Scientist: How does a nanobody grip a largely helical surface where charged side chains lie among greasy ones? The target is a bacterial response regulatory domain-containing protein.

Target sequence: MRKLKILLVDDDLRNSMLLKRFLEEEDYRVTYANNGKEAWELFQPLKPDLVLLDINMPEMDGFQVARKIREKDKSVIIFFLTDRTEISDRLKGFSLKGNDYIPKPFYPEELIAKIRERLGDLDDNENNYRYQLGYIIFDYSLCMIELNSISQKMSVRQADILKILADNINSVVDRNYILDKIWGCDSYSNSLSLNVQITYLRKMLKIDRTLFISSIKKRGYILKVIKATP

Starting nanobody: QVQLVESGGGLVQAGGSLRLSCAASGSTFSDYSFGWYRQAPGKQRELVAAILTSGKAVYGDFVKGRFTISRGNAKNTVYLQMNSLSVEDTAVYYCAALLMWGWTSSYDYWGQGTQVTVSS

Backbone model:
């Protein structure tokens, strides 16, 4: 079971250690940063699920931190810890949809409730792991495709590649992006492995004549769904 | 802007230790945070440890206190001390640098990697 990772950003060490302890008792993994520079440096390697961000910090306030994060990640959830009376006008110009605002003072239980509401159960109840691809159902967690009670297993590598293509169905996915995502680099050996895996995926998908993986010269691959009209 | 060269990899028996080094050149060393990442064949690259410009360190969950990252400012070198190694630690280990927040865009700079092989 994967613990939800929280980056807590606040320049008040004592208050932050109390909150950190409370969150850890609720089985969250919490990393603390006492300023915006440290928060940014931690964000990249940590890749948190949630950022708890105090707005009023010296040198680099919470809005500056949030903007920098959004240059790299438009989806991470950010909770601003704020005095509502001072912040309302500044919030008007800040249009990031993944944000929420937690007025001070707050009870720690209120914070937990909001975390669960916004992030839900990150224990991998993942609607994003089952795909309807044409007539095929692709189950990423089981590394399987299914059509009309006929199922085929695939390797983990094949499932990972198909997931990337399925997440971008009917759109070109660059070859280098696939190589970086799956192998972490685009070496010649990994490039040859990708070619082999695409060939196997094409063979598996032949059971559904509306699905095609096409090669796009100098780009990469596209998984297309073409609806047949009788 | 920065060049990274890893060393110190090799073959070691389970339970043993290795010390990886990452020499950084070409830029002001103190402006970067650094990380060690690893990638086993067929696996995704994962964070091993990162050390911030302040000297604060963070570690991947699998480390469990066995590894220590440090930076030697006099030698412009980042270290990873790896103790209690197991077969699961077999991977190519990469050094990476991230430019400090501020007036410039951050960049990922990567070394070539050094192989660590742990035999049973």
């Amino acid at each position: 079971m994967r613990k939800l990772k929280i980056l807590l950003v606040d320049d008040d060490l004592r208050n932050s250690m109390l909150l950190k302890r409370f969150l850890e008792e609720e089985d969250y993994r919490v990393t603390y940063a006492n300023n915006g520079k440290e928060a940014w440096e931690l964000f990249q390697p940590l890749k948190p699920d949630l950022v708890l961000l105090d707005i009023n910090m010296p040198e680099m306030d919470g809005f500056q931190v949030a903007r920098k994060i959004r240059e790299k990640d438009k989806s991470v959830i950010i909770f601003f810890l704020t005095d509502r009376t001072e912040i309302s006008d500044r919030l008007k110009g800040f249009s990031l949809k993944g944000n929420d605002y937690i007025p001070k003072p707050f009870y720690p239980e209120e914070l937990i409730a909001k975390i669960r509401e916004r992030l839900g159960d990150l224990d991998d109840n993942e609607n994003n792991y089952r795909y309807q691809l044409g007539y095929i159902i692709f189950d990423y967690s089981l590394c399987m495709i299914e059509l009309n009670s006929i199922s085929q297993k695939m390797s983990v590598r094949q499932a990972d590649i198909l997931k990337i293509l399925a997440d971008n169905i009917n759109s070109v996915v660059d070859r280098n992006y696939i190589l970086d995502k799956i192998w972490g680099c685009d070496s010649y050996s990994n490039s040859l492995s990708l070619n082999v895996q695409i060939t196997y995926l094409r063979k598996m998908l032949k059971i559904d004549r509306t699905l095609f993986i096409s090669s796009i010269k100098k780009r990469g691959y596209i998984l297309k769904v073409i609806k047949a009209t009788p | 802007q920065v060049q990274l060269v890893e060393s110190g990899g090799g073959l070691v028996q389970a339970g043993g230790s290795l010390r990886l080094s990452c020499a950084a050149s070409g830029s002001t060393f103190s402006d970067y945070s650094f990380g060690w990442y690893r990638q086993a064949p067929g696996k995704q690259r994962e964070l091993v440890a990162a050390i911030l410009t302040s000297g604060k360190a963070v570690y991947g969950d699998f480390v469990k206190g066995r590894f220590t990252i440090s930076r030697g400012n006099a030698k412009n070198t980042v270290y990873l001390q790896m103790n209690s190694l197991s077969v699961e630690d077999t991977a190519v280990y990469y050094c990476a640098a991230l430019l400090m927040w501020g007036w410039t865009s951050s960049y990922d700079y990567w070394g070539q990697g050094t192989q660590v092989t742990v035999s049973s």

Colleague: It has to cover the nonpolar patches while giving nearby charges a partner or access to water. All structures and outcomes here are model predictions rather than measurements. Numbering is sequential along each chain, with no antibody scheme.

Scientist: In the binder's CDR3, S105 only grazes target K68. What does S105->I do?

Colleague: The predicted effect is negative. No reliable pose emerges, so contacts cannot explain why.

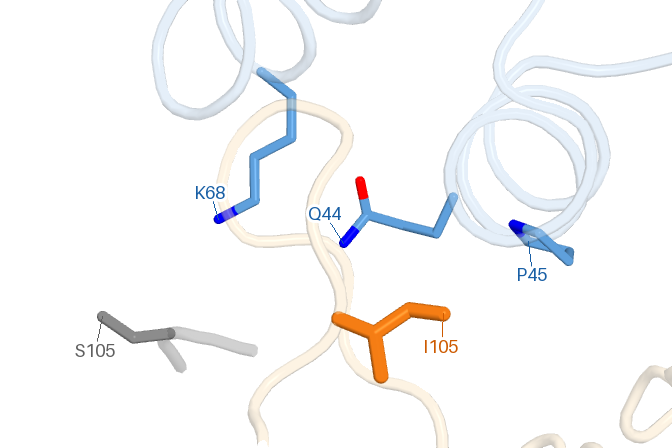
S105->I laid onto the earlier pose near target Q44, P45 and K68, with the old side chain gray, the new orange and target residues blue. Only one of the repeated predictions is pictured each time, with dashes for its possible hydrogen bonds; a bond that most other predictions lack is treated as absent in the text.

Scientist: And the unbranched S105->M, at that same spot beside target K68?

Colleague: That mutant is inferior to the start by the score, and its placement is uncertain.

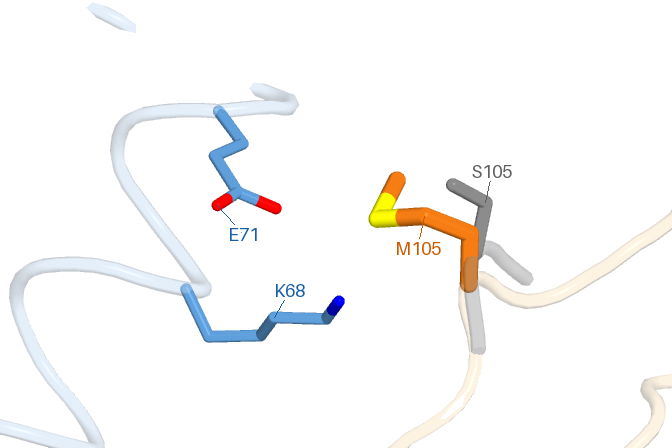
S105->M laid onto the earlier pose near target K68 and E71.

Scientist: In CDR2, the backbone of Y59 hydrogen-bonds to target R29. What about Y59->W?

Colleague: The effect is about neutral, so the start remains the current lead. The pose shifts and W59 makes no lasting contact, suggesting that the bond is dispensable.

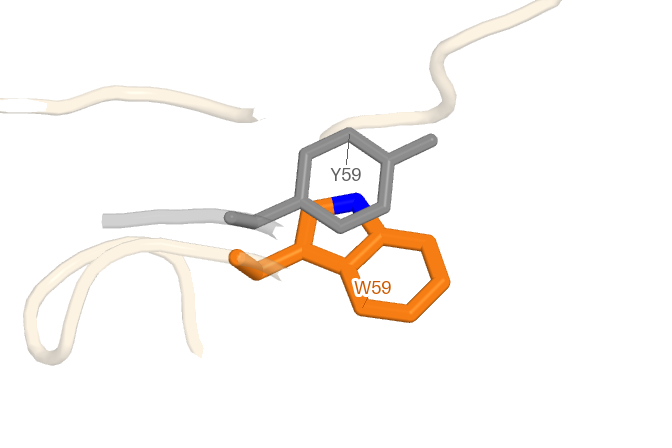
Y59->W, with no target residue close enough to draw.

Scientist: Could S105->Y alter that faint contact with target K68?

Colleague: Its predicted effect is negative, with no dependable pose. All three larger replacements lose, so the loop may prefer a small polar residue here.

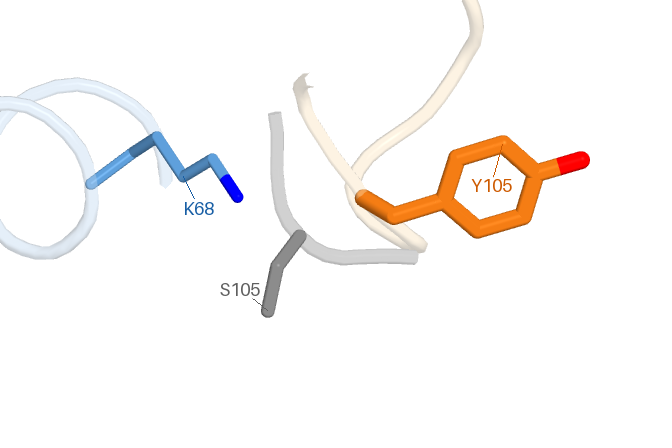
S105->Y with target K68.

Scientist: K56 in CDR2 hydrogen-bonds to the backbone of target Y32 and forms a salt bridge with target E38. How does K56->R fare?

Colleague: It is superior by the score and becomes the current lead. Arginine keeps both interactions and also packs against E38, probably because its broad, flat charged group offers more surface.

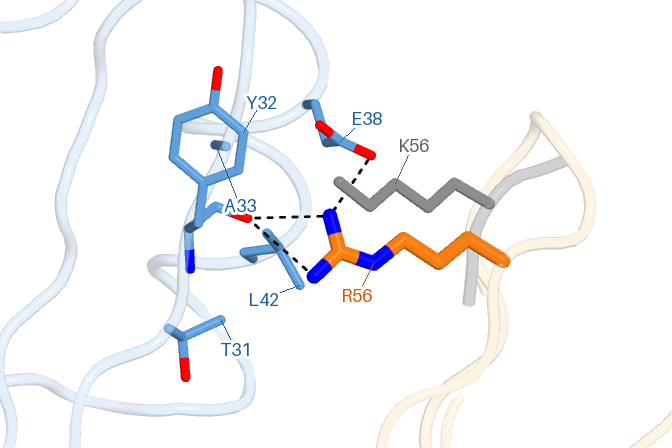
K56->R with target T31, Y32, A33, E38 and L42.

Scientist: Nearby, binder L52 rests against target E38, E41 and L42. What if L52->F comes with R56->Y, replacing the partner of Y32 and E38?

Colleague: The predicted effect is strongly negative, and the mutant cannot be placed reliably. Lost charge or aromatic crowding could be responsible, but the edits are not separated.

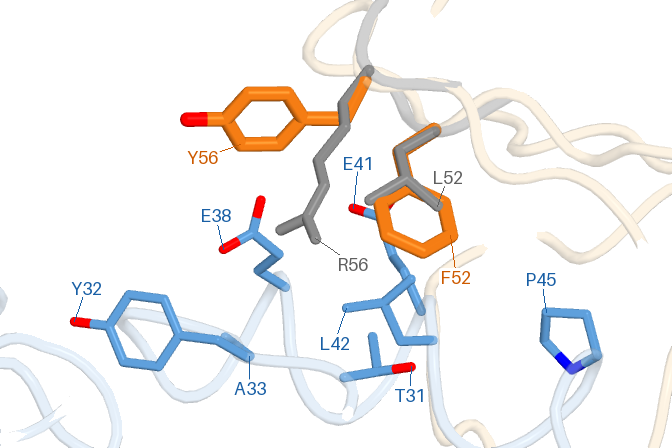
L52->F and R56->Y laid onto the earlier pose near target Y32, E38, E41 and L42.

Scientist: In CDR3, L99 has no stable contact, while M100 lies against target K37, W40 and E41. What of L99->Q with M100->H?

Colleague: This mutant is far superior by the score, and both edits join R56 in the current lead. The pose shifts: Q99 packs against target W40 and uses its backbone to hydrogen-bond with W40 and Q44, while H100 only brushes W40 and K68. Binder S33 gains a hydrogen bond to target E41, binder L98 reaches target P45, and binder L52 leaves target E38. The loop seems to seat better, though neither edit can take the credit alone.

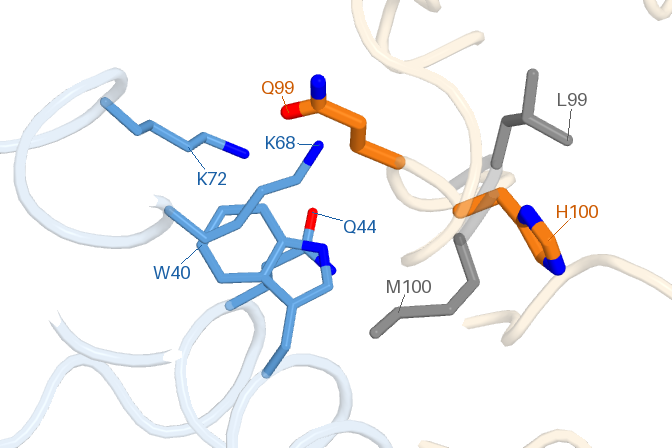
L99->Q and M100->H, with the old binder laid onto the new pose near target W40, Q44, K68 and K72.

Scientist: L98 in CDR3 now covers target Q44 and P45. What happens with L98->T?

Colleague: A large negative effect is predicted. T98 hardly reaches Q44 and the pose moves. Binder H100 picks up target E41, but S33 loses its bond there and Q99 loses its hold on target W40. Leucine's reach probably helps position the loop.

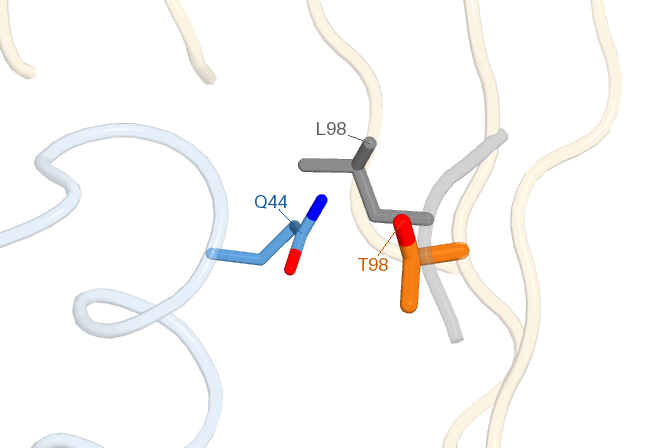
L98->T, with the old binder laid onto the new pose near target Q44.

Scientist: Besides its polar bonds, binder R56 now leans on target E38 and L42. What does the reversal R56->K do?

Colleague: By the score, it is far inferior to the current lead. Lysine keeps the bonds to target Y32 and E38 but loses the packing, and in the shifted pose binder L98 leaves target Q44. Charge alone appears insufficient.

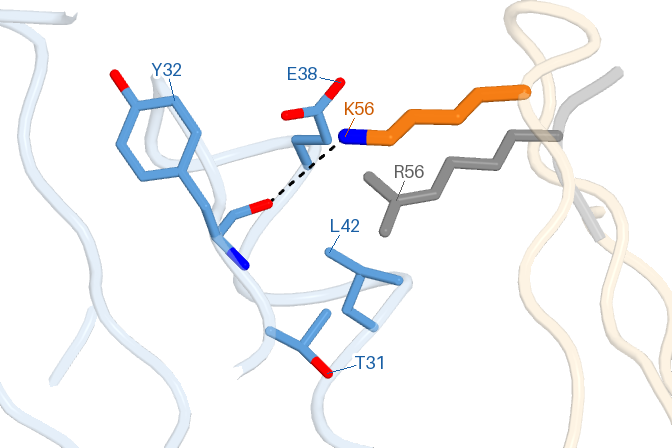
R56->K with target T31, Y32, E38 and L42.

Scientist: And L98->I, swapping in an isomer where the binder meets target Q44 and P45?

Colleague: The predicted effect is negative. Isoleucine keeps both contacts and binder L52 regains target E38, but binder S33 loses its bond to E41 and Q99 its packing against W40. Branching near the backbone, shared with threonine, may disturb the loop.

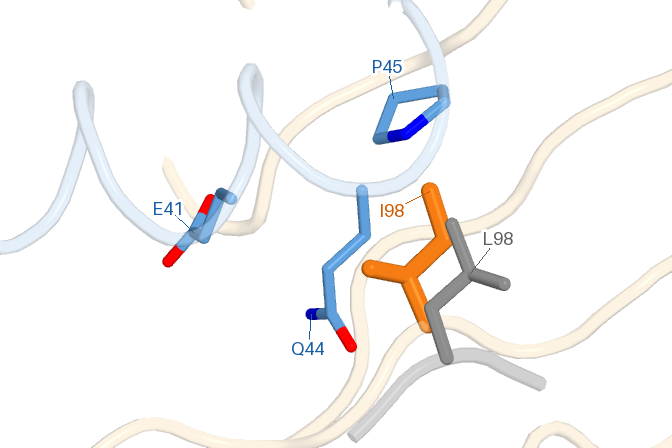
L98->I with target E41, Q44 and P45.

Scientist: Binder L52 touches target E41 and L42, and R56 engages Y32, E38 and L42. How about L52->F with R56->L?

Colleague: The pair is far inferior by the score and yields no trustworthy pose. Both mutants with F52 also remove arginine, so phenylalanine's own effect remains unknown.

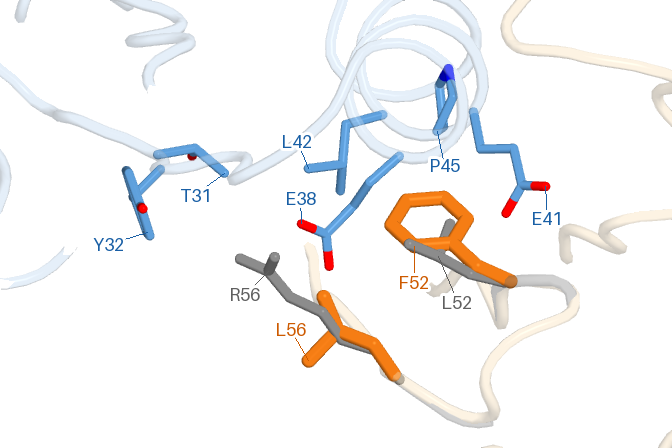
L52->F and R56->L laid onto the earlier pose near target Y32, E38, E41 and L42.

Scientist: T53 in CDR2 hydrogen-bonds to target K37 and E41, and also holds E41 through its backbone and by packing. What does T53->Q give?

Colleague: A strongly negative predicted effect, without a settled pose. Glutamine can also hydrogen-bond, but may be too long for this spacing.

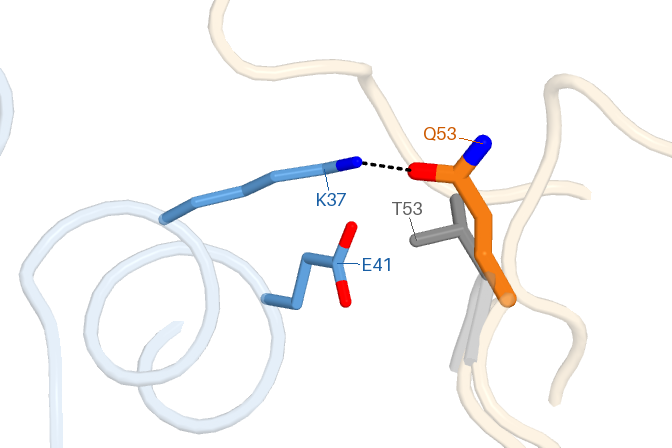
T53->Q with target K37 and E41.

Scientist: Binder R56 holds target Y32, E38 and L42, while Q99 holds W40 and Q44. What about R56->S with Q99->E?

Colleague: This mutant is far inferior by the score. E99 forms salt bridges with target K68 and K72 and keeps the W40 packing and Q44 bond, but loses the W40 bond. S56 merely skims E38. As the pose shifts, binder L52 regains E38 and L98 leaves Q44. Losing arginine plausibly outweighs the new bridges, though E99 is not tested alone.

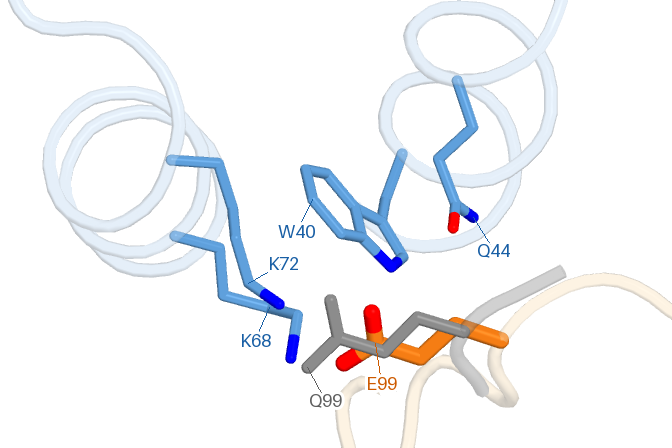
Q99->E with target W40, Q44, K68 and K72.

Scientist: The backbone of W103 in CDR3 hydrogen-bonds to target K68. What follows from W103->G?

Colleague: The predicted effect is positive, making this the current lead. G103 scarcely meets K68, so its contacts do not explain the gain. Less bulk or a freer backbone might help the loop settle.

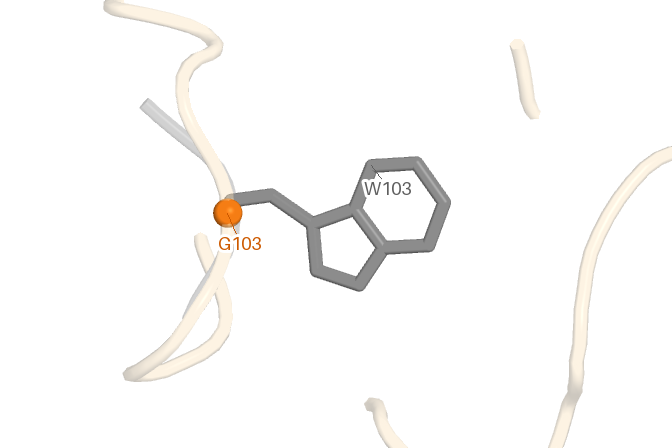
W103->G, with no target residue close enough to draw.

Scientist: S33 in CDR1 now sits against target E41. And S33->A?

Colleague: The score is essentially unchanged, so serine stays. Alanine also packs against E41, suggesting that the hydroxyl matters little here.

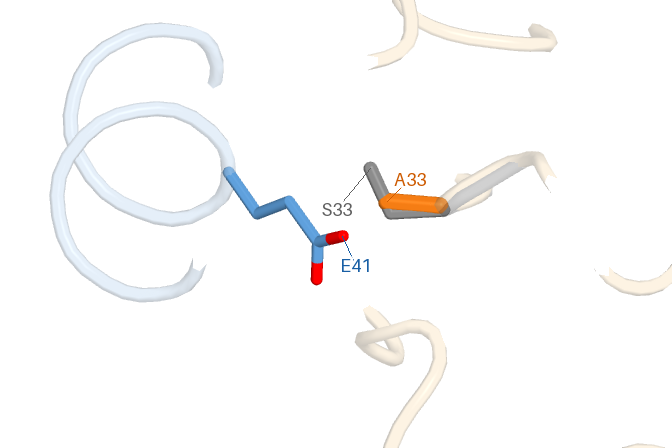
S33->A, with the old binder laid onto the new pose near target E41.

Scientist: Which design is best overall?

Colleague: The one carrying K56->R, L99->Q, M100->H and W103->G. It is far superior to the start by the score, with a confidently predicted interface.

Final sequence: QVQLVESGGGLVQAGGSLRLSCAASGSTFSDYSFGWYRQAPGKQRELVAAILTSGRAVYGDFVKGRFTISRGNAKNTVYLQMNSLSVEDTAVYYCAALQHWGGTSSYDYWGQGTQVTVSS

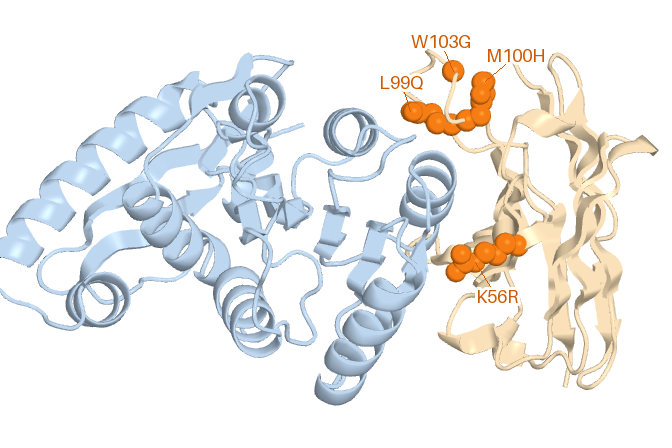
The final complex, with the target pale blue, the binder pale orange and side chains that differ from the start as orange spheres.

Scientist: So what does this target want from a binder?

Colleague: In CDR2, the predictions favor arginine at 56, combining charge and packing across target Y32, E38 and L42, and a short hydrogen-bonding threonine at 53 for target K37 and E41. In CDR3, they favor leucine at 98 over target Q44 and P45, and Q99, introduced with H100, against W40 and Q44.

In the final model, binder W101 also spans target G36, K37, W40, Q64, V65 and K68. Nonpolar binder residues L47, A50, L52 and V58 cover target L42, P45 and L46, while binder D61 and D108 pair with target R29 and K72. None of those binder positions is tested alone.

The predictions also favor keeping binder positions 103 and 105 small, and avoiding threonine or isoleucine at 98, glutamine at 53, and the loss of arginine at 56.